# Minibinder interface chemistry against a UPF0102 protein

How can a small binder cover hydrophobic side chains while also satisfying the arginines and exposed backbone beside them? That is the problem posed by this site on UPF0102 protein US89_C0001G0024, from unclassified Candidatus Peregrinibacteria. Every structure and binding outcome here is computed rather than measured.

Target sequence: MSTENRLLTCKIGEDIAEKYLISRGYKVLRKNFRKRFGEIDLIAEFRGKIIFIEVKTRKNNIFGEPEDSILKNKIRKIFGTGIAFMRENGLKNAFQIDIVSIKLNEYNMLKRLTHFKNVCL

Starting 79-residue binder: EEVSDEELDELFIPNKGGFLNISYKKFQRFVEILEKYPELLARKFKKADKEVAEDYLEFLAEYDPKLAKKFKKLLKEEQ

Folding the sequences together gives this model.
Amino acid sequence: MSTENRLLTCKIGEDIAEKYLISRGYKVLRKNFRKRFGEIDLIAEFRGKIIFIEVKTRKNNIFGEPEDSILKNKIRKIFGTGIAFMRENGLKNAFQIDIVSIKLNEYNMLKRLTHFKNVCL
Amino acid sequence: EEVSDEELDELFIPNKGGFLNISYKKFQRFVEILEKYPELLARKFKKADKEVAEDYLEFLAEYDPKLAKKFKKLLKEEQ
Repeated sequence: MSTENRLLTCKIGEDIAEKYLISRGYKVLRKNFRKRFGEIDLIAEFRGKIIFIEVKTRKNNIFGEPEDSILKNKIRKIFGTGIAFMRENGLKNAFQIDIVSIKLNEYNMLKRLTHFKNVCL
Repeated sequence: EEVSDEELDELFIPNKGGFLNISYKKFQRFVEILEKYPELLARKFKKADKEVAEDYLEFLAEYDPKLAKKFKKLLKEEQ
């Protein structure tokens, strides 16, 4: 699978996730926030809380989910990057980290969306 | 404002069952105490669970690299 195909899949998934969040009453504040430590796909506000969102997009589901150690490392990077975001913007809100998991069919159409809330507890 | 010994101990209790050893709320409080009572915090920090301590240092470096360097220097000094 080419680098361009992966980028397109990620972009489609992020657009779907953004529309989903907006439809659920989230205010999207930032997209693709990057620091040296890591990056955050979507940053939103919901009921006074800052939500850092990892968007995971898949078209092929062979043999289950990614390993927990890989997910743990990603959550850790989002946490540290989120701390930098809060400081840069002078924010003192509570924050949480969510995962929006998106499965696409062969035609890049939404097959399933699962929203895992507050995963870093 | 004063900080109780019990509150300080609570900062260093690992979050079990999660992906991280500390919460954002604990991190915010850690920074507040570091700014007001750095020597007191350093004494408790030296006795903390190694993984919890490493998390605080890593995230402190992302928060404020200068503050992280200052705290690391304090931890190396004779107390």

Each design adds mutations to the parent sequence, the best binder so far. Because mutations arrive in pairs, an outcome belongs to the pair.

## The helical face and the loop before helix 2

Problem: Do Y24F and Y63D reduce predicted binding?

Solution: Yes, they reduce it. Binder Y24 lies against target F79, I83, M86 and F95, and binder Y63 against target I83 and R87. The mutant has no reliable pose, though replacing a ring with a charge beside I83 may be costly.

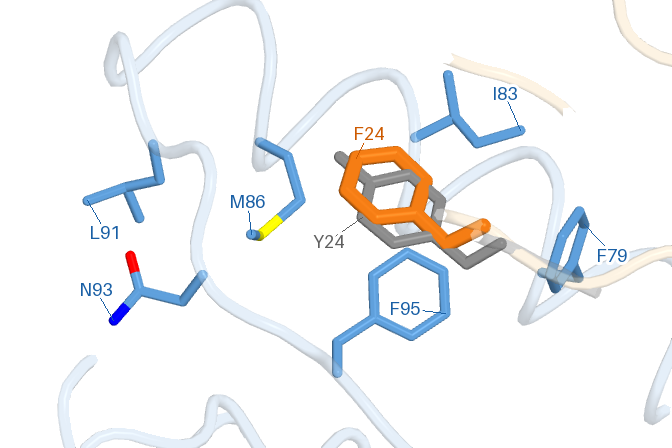
Y24F near target F79, I83, M86 and F95, with the old side chain gray, the new orange and target residues blue. Dashes in these pictures mark polar contacts in a single prediction; the description keeps to bonds found in a majority of the models.

Problem: Are F19M and F59W a help, a hindrance or neither?

Solution: A large predicted hindrance. Binder F19 meets target L71, K72, I75 and V119, while binder F59, on helix 4, covers target R76, F79, G80 and I83. Tryptophan may be too bulky there, but the mutant cannot be placed confidently.

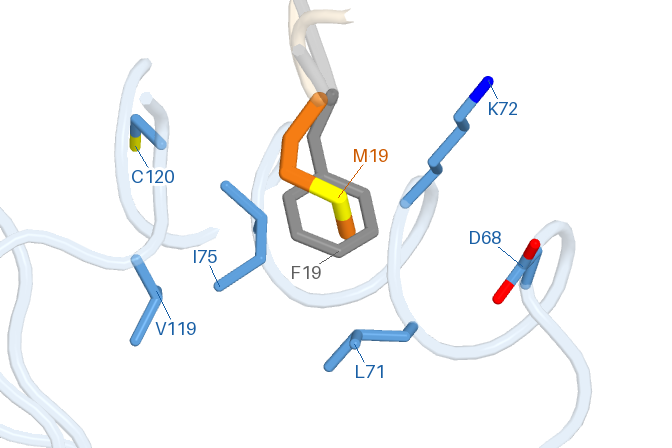
F19M near target L71, K72, I75 and V119.

Problem: If the parent sequence acquires G18Y and F59V, which way does binding move?

Solution: Sharply downward, by prediction, with no dependable pose. Binder G18 only grazes target L121 beforehand, and valine probably cannot fill the space left by the F59 ring.

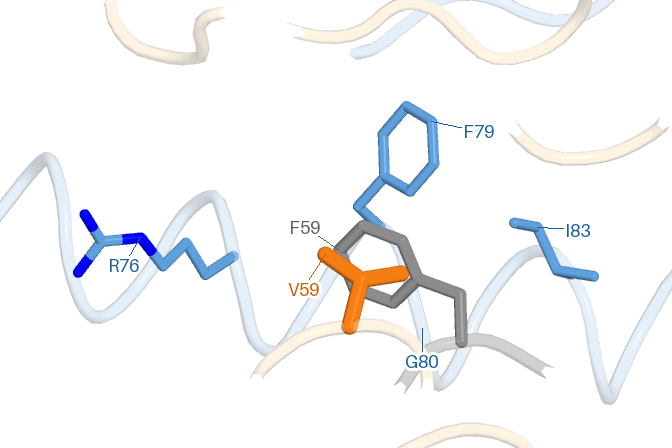
F59V near target R76, F79, G80 and I83.

Problem: True or false: with D55E and F59I, predicted binding falls below that of the parent sequence.

Solution: True, far below. Binder D55 originally forms a salt bridge with target R76. Glutamate keeps the charge and isoleucine stays hydrophobic, yet the pose becomes uncertain, suggesting that shape matters too.

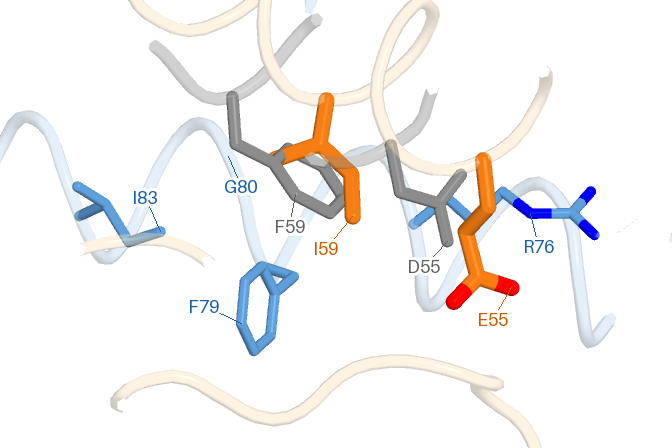
F59I and D55E near target R76, F79, G80 and I83.

Problem: Can L20W with Y63H be regarded as beneficial?

Solution: No, the pair is predicted to be highly detrimental. Binder L20, on helix 2, nestles against target R76, F79 and C120. Tryptophan may crowd them, and histidine offers target I83 less surface, but no trustworthy pose confirms either idea.

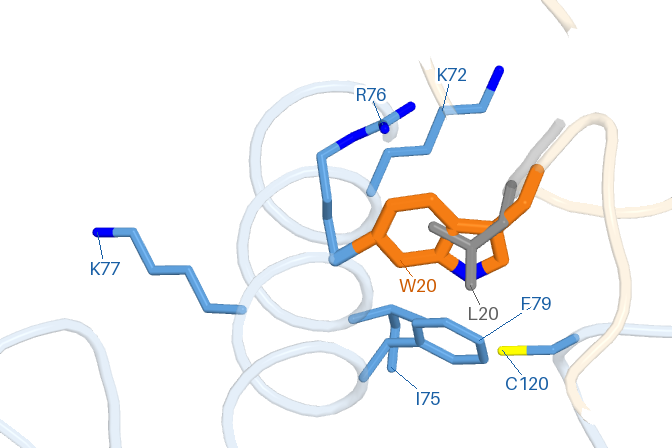
L20W near target I75, R76, F79 and C120.

Problem: Do L20Y and E54D tend to improve or spoil binding?

Solution: They are predicted to spoil it badly, leaving the binder's placement unresolved. Binder E54 has no lasting target contact, so suspicion falls on the larger side chain at 20.

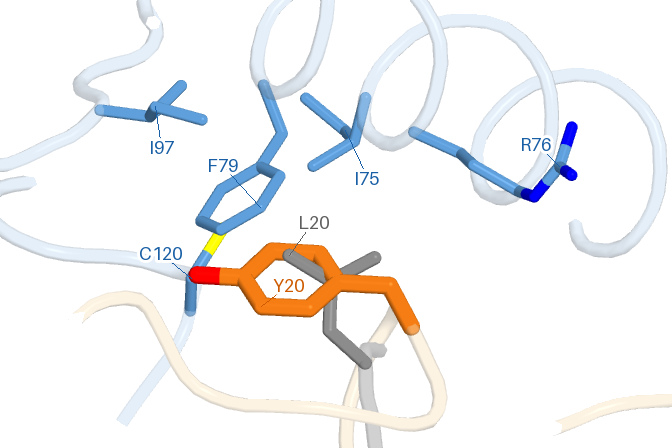
L20Y near target I75, R76, F79, I97 and C120.

Problem: Do F19G and Y24W reduce predicted binding?

Solution: No, they increase it, and this design becomes the parent sequence. Binder G19 merely brushes target K72. Binder W24 leaves target F79, keeps I83, M86 and F95, adds A94 and hydrogen-bonds to the N93 backbone. Binder Q28 also bonds to the target K92 backbone. These gains apparently outweigh losing the F19 ring and the packing of binder E62 and D64 on target G80 and R87, respectively.

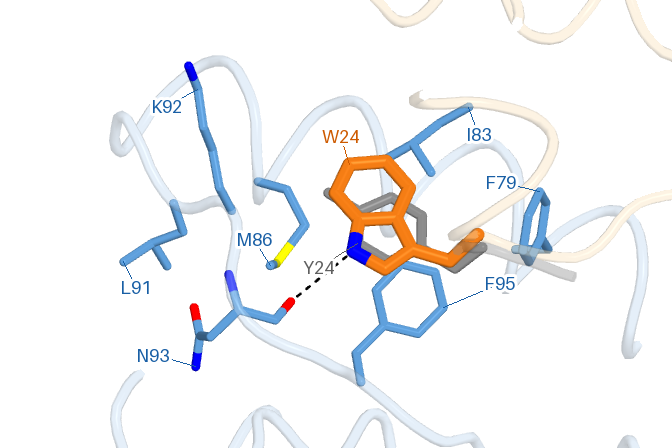
Y24W near target I83, M86, N93 and F95.

## The acidic rim and neighboring positions

Problem: What is the verdict on G18Y with E58W: help, hindrance or neither?

Solution: A predicted hindrance. Binder Y18 gains packing on target L121, and binder W58 rests against target F37 and R76, but E58's salt bridge to that arginine disappears. The added surface may not repay the lost charge pair.

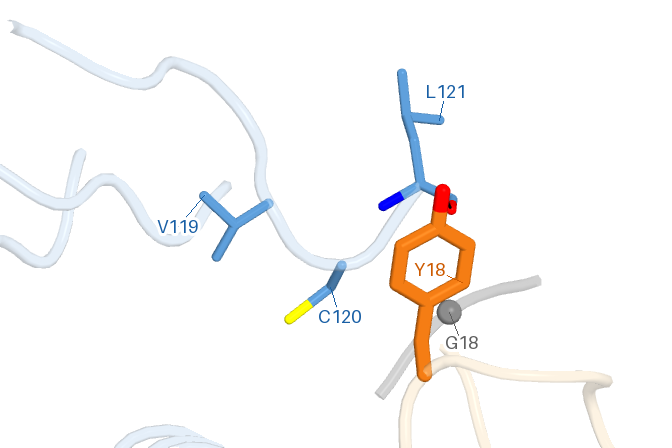
G18Y near target V119, C120 and L121.

Problem: With E58A and F59W added, where does binding go?

Solution: Steeply downward in the prediction, with no convincing pose. Alanine cannot pair with target R76, and tryptophan may again fit poorly over target F79, G80 and I83.

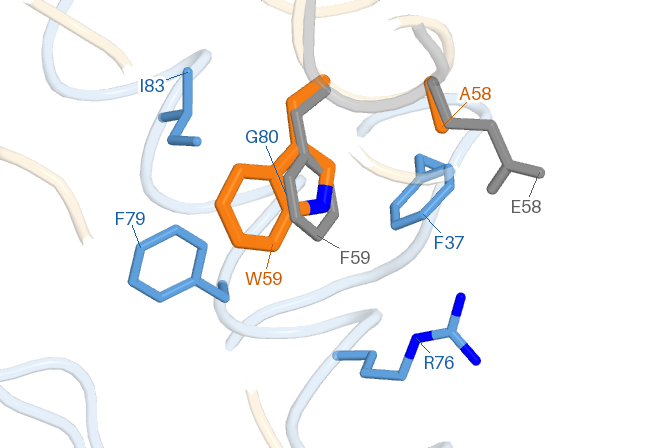
F59W and E58A near target F37, R76, F79 and I83.

Problem: True or false: G19E and D64N weaken predicted binding.

Solution: True. Binder E19 reaches target I75, whereas binder N64 touches target R87 without the former salt bridge. Losing that attraction, or putting a charge beside isoleucine, could explain the decline.

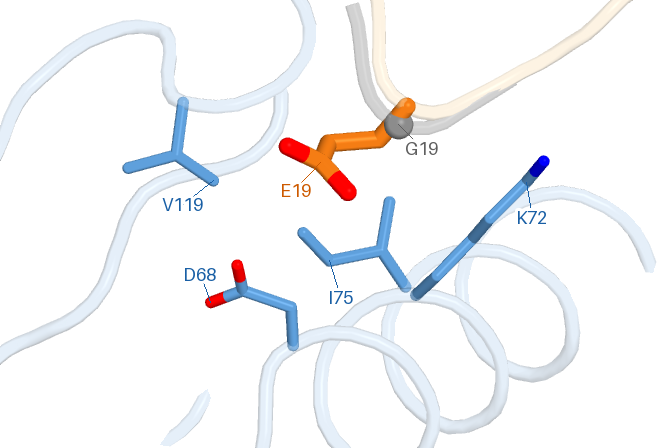
G19E near target D68, K72, I75 and V119.

Problem: Are L20F and D55E beneficial for engaging the target?

Solution: No, they are detrimental as modelled. Binder F20 meets target I75, R76, F79 and C120 just as leucine does, and binder E55 keeps the salt bridge to target R76 while adding packing. The contacts do not explain the loss.

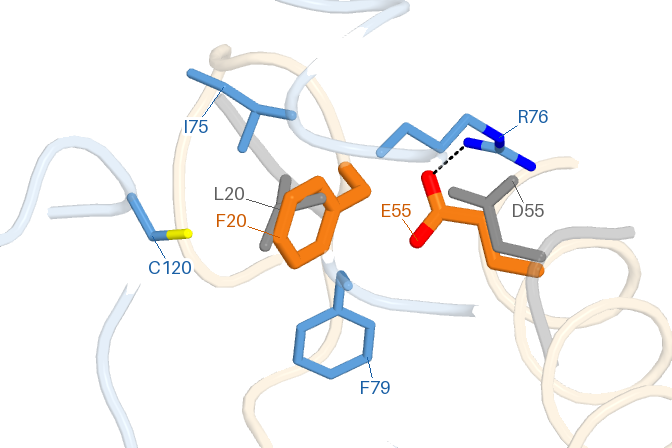
L20F and D55E near target I75, R76, F79 and C120.

## The aromatic residues around target I83

Problem: Do F27Y and Y63K improve or spoil binding?

Solution: They spoil it severely, by prediction, and no reliable pose emerges. Both original rings touch target I83. A hydroxyl may be unwelcome there, and lysine may repel target R87.

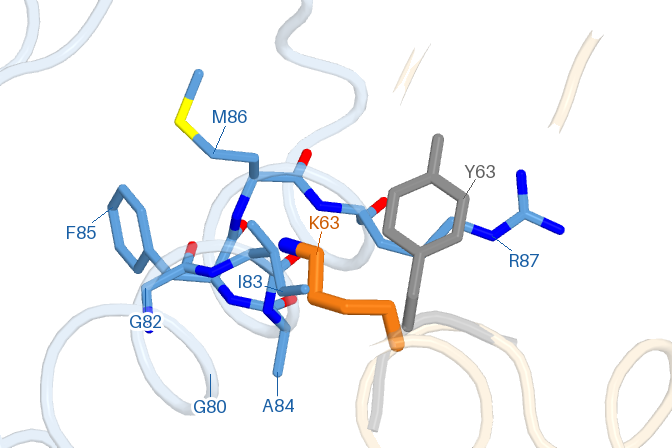
Y63K near target I83, A84 and R87, with the variant laid onto the earlier design's pose.

Problem: Do W24F and Q28E reduce predicted binding?

Solution: Yes, greatly. The new contacts are uncertain, but neither replacement side chain can donate a hydrogen bond, so the links to the target backbone at N93 and K92 are probably lost.

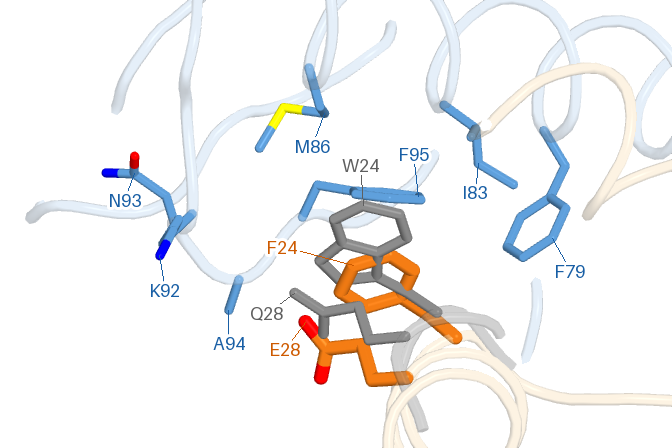
W24F and Q28E near target M86, K92, N93 and F95.

Problem: Are W24Y and Y63D a help, a hindrance or neither?

Solution: A major predicted hindrance. Binder Y24 regains target F79 but loses A94 and the N93 bond. Binder D63 keeps target I83 and trades packing on R87 for a backbone hydrogen bond. Target R76 loses binder F59 and bonds to the binder's G19 backbone. These new bonds seem poor compensation for reduced aromatic cover.

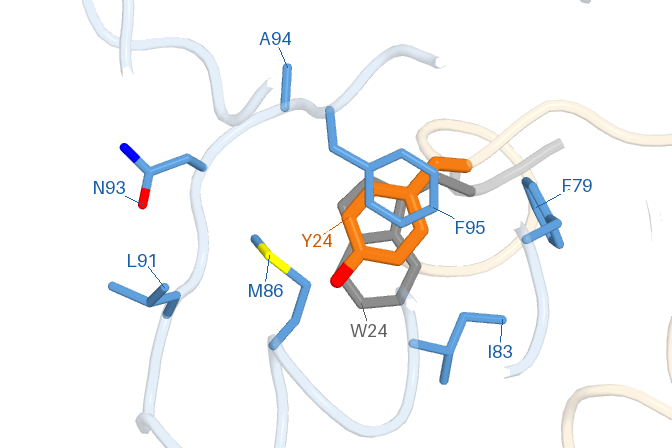
W24Y near target F79, I83, N93 and F95.

## The target's strands and flanking loops

Problem: If the parent sequence takes on L20A and S23M, which way does binding move?

Solution: Strongly upward in the prediction, and both mutations are carried forward. Binder A20 leaves target I75, R76 and C120, keeps F79 and reaches strand residues F95 and I97. Binder S23 scarcely meets target F79, whereas M23 packs against it and L121.

Binder N21 now touches target A94 and bonds to the F95 backbone, while target K92 gains packing from binder W24 but loses its bond to binder Q28. Shifting bulk from 20 to 23 plausibly lets helix 2 settle nearer the strands.

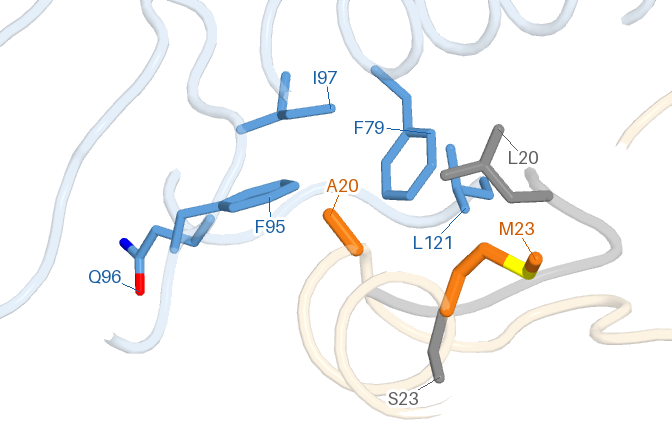
L20A and S23M near target F79, F95, I97 and L121, with the old binder laid onto the new pose.

Problem: True or false: with A20F and M23V, the binder is expected to bind less well.

Solution: True, much less well. Binder F20 gains target I75, C120 and L121 but leaves F95. Binder V23 reaches only target F79, and a backbone hydrogen bond between binder G18 and target L121 disappears. The ring may displace the loop, and valine may be too short.

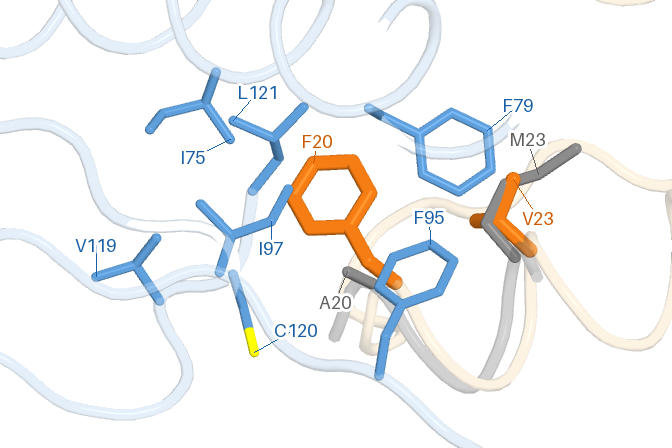
A20F and M23V near target F79, F95, I97 and L121.

Problem: Can G18I with E62Q be considered beneficial?

Solution: Yes, predicted binding improves, and both are kept. Binder I18 retains the backbone bond to target L121 and adds packing against it, while binder Q62 keeps target F37 and gains G80. Binder Q28 recovers its bond to target K92. Binder A20 loses target F79 and F95, and binder N21 loses packing on target A94, but better cover at the edges may outweigh this.

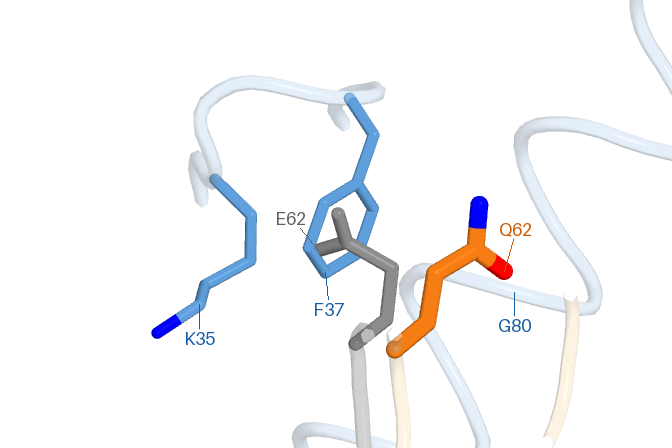
E62Q near target K35, F37 and G80.

## The whole interface

This last design is the best overall, with a confidently modelled interface and far better predicted binding than the start. It carries G18I, F19G, L20A, S23M, Y24W and E62Q.

Final sequence: EEVSDEELDELFIPNKGIGANIMWKKFQRFVEILEKYPELLARKFKKADKEVAEDYLEFLAQYDPKLAKKFKKLLKEEQ

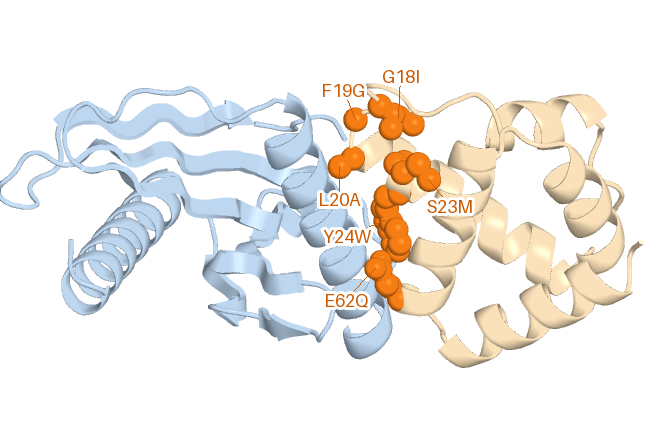
The final complex, with the target pale blue, the binder pale orange and side chains that differ from the start as orange spheres.

The predictions favor an aromatic core of binder W24, F27, F59 and Y63 around target I83, with hydrogen-bond donors at binder 24 and 28 facing the target backbone. They favor a small residue at binder 20 paired with a long hydrophobic one at 23, and binder I18 together with Q62 at the edges. Acids at binder 55 and 58 complement target R76, and another at 64 complements target R87. A ring at binder 19 appears dispensable when W24 is present.

The predictions disfavor designs that put aromatics at binder 20, replace F59 or Y63, shrink W24 or remove the acids at 58 or 64, although each of these lessons is inferred from paired mutations.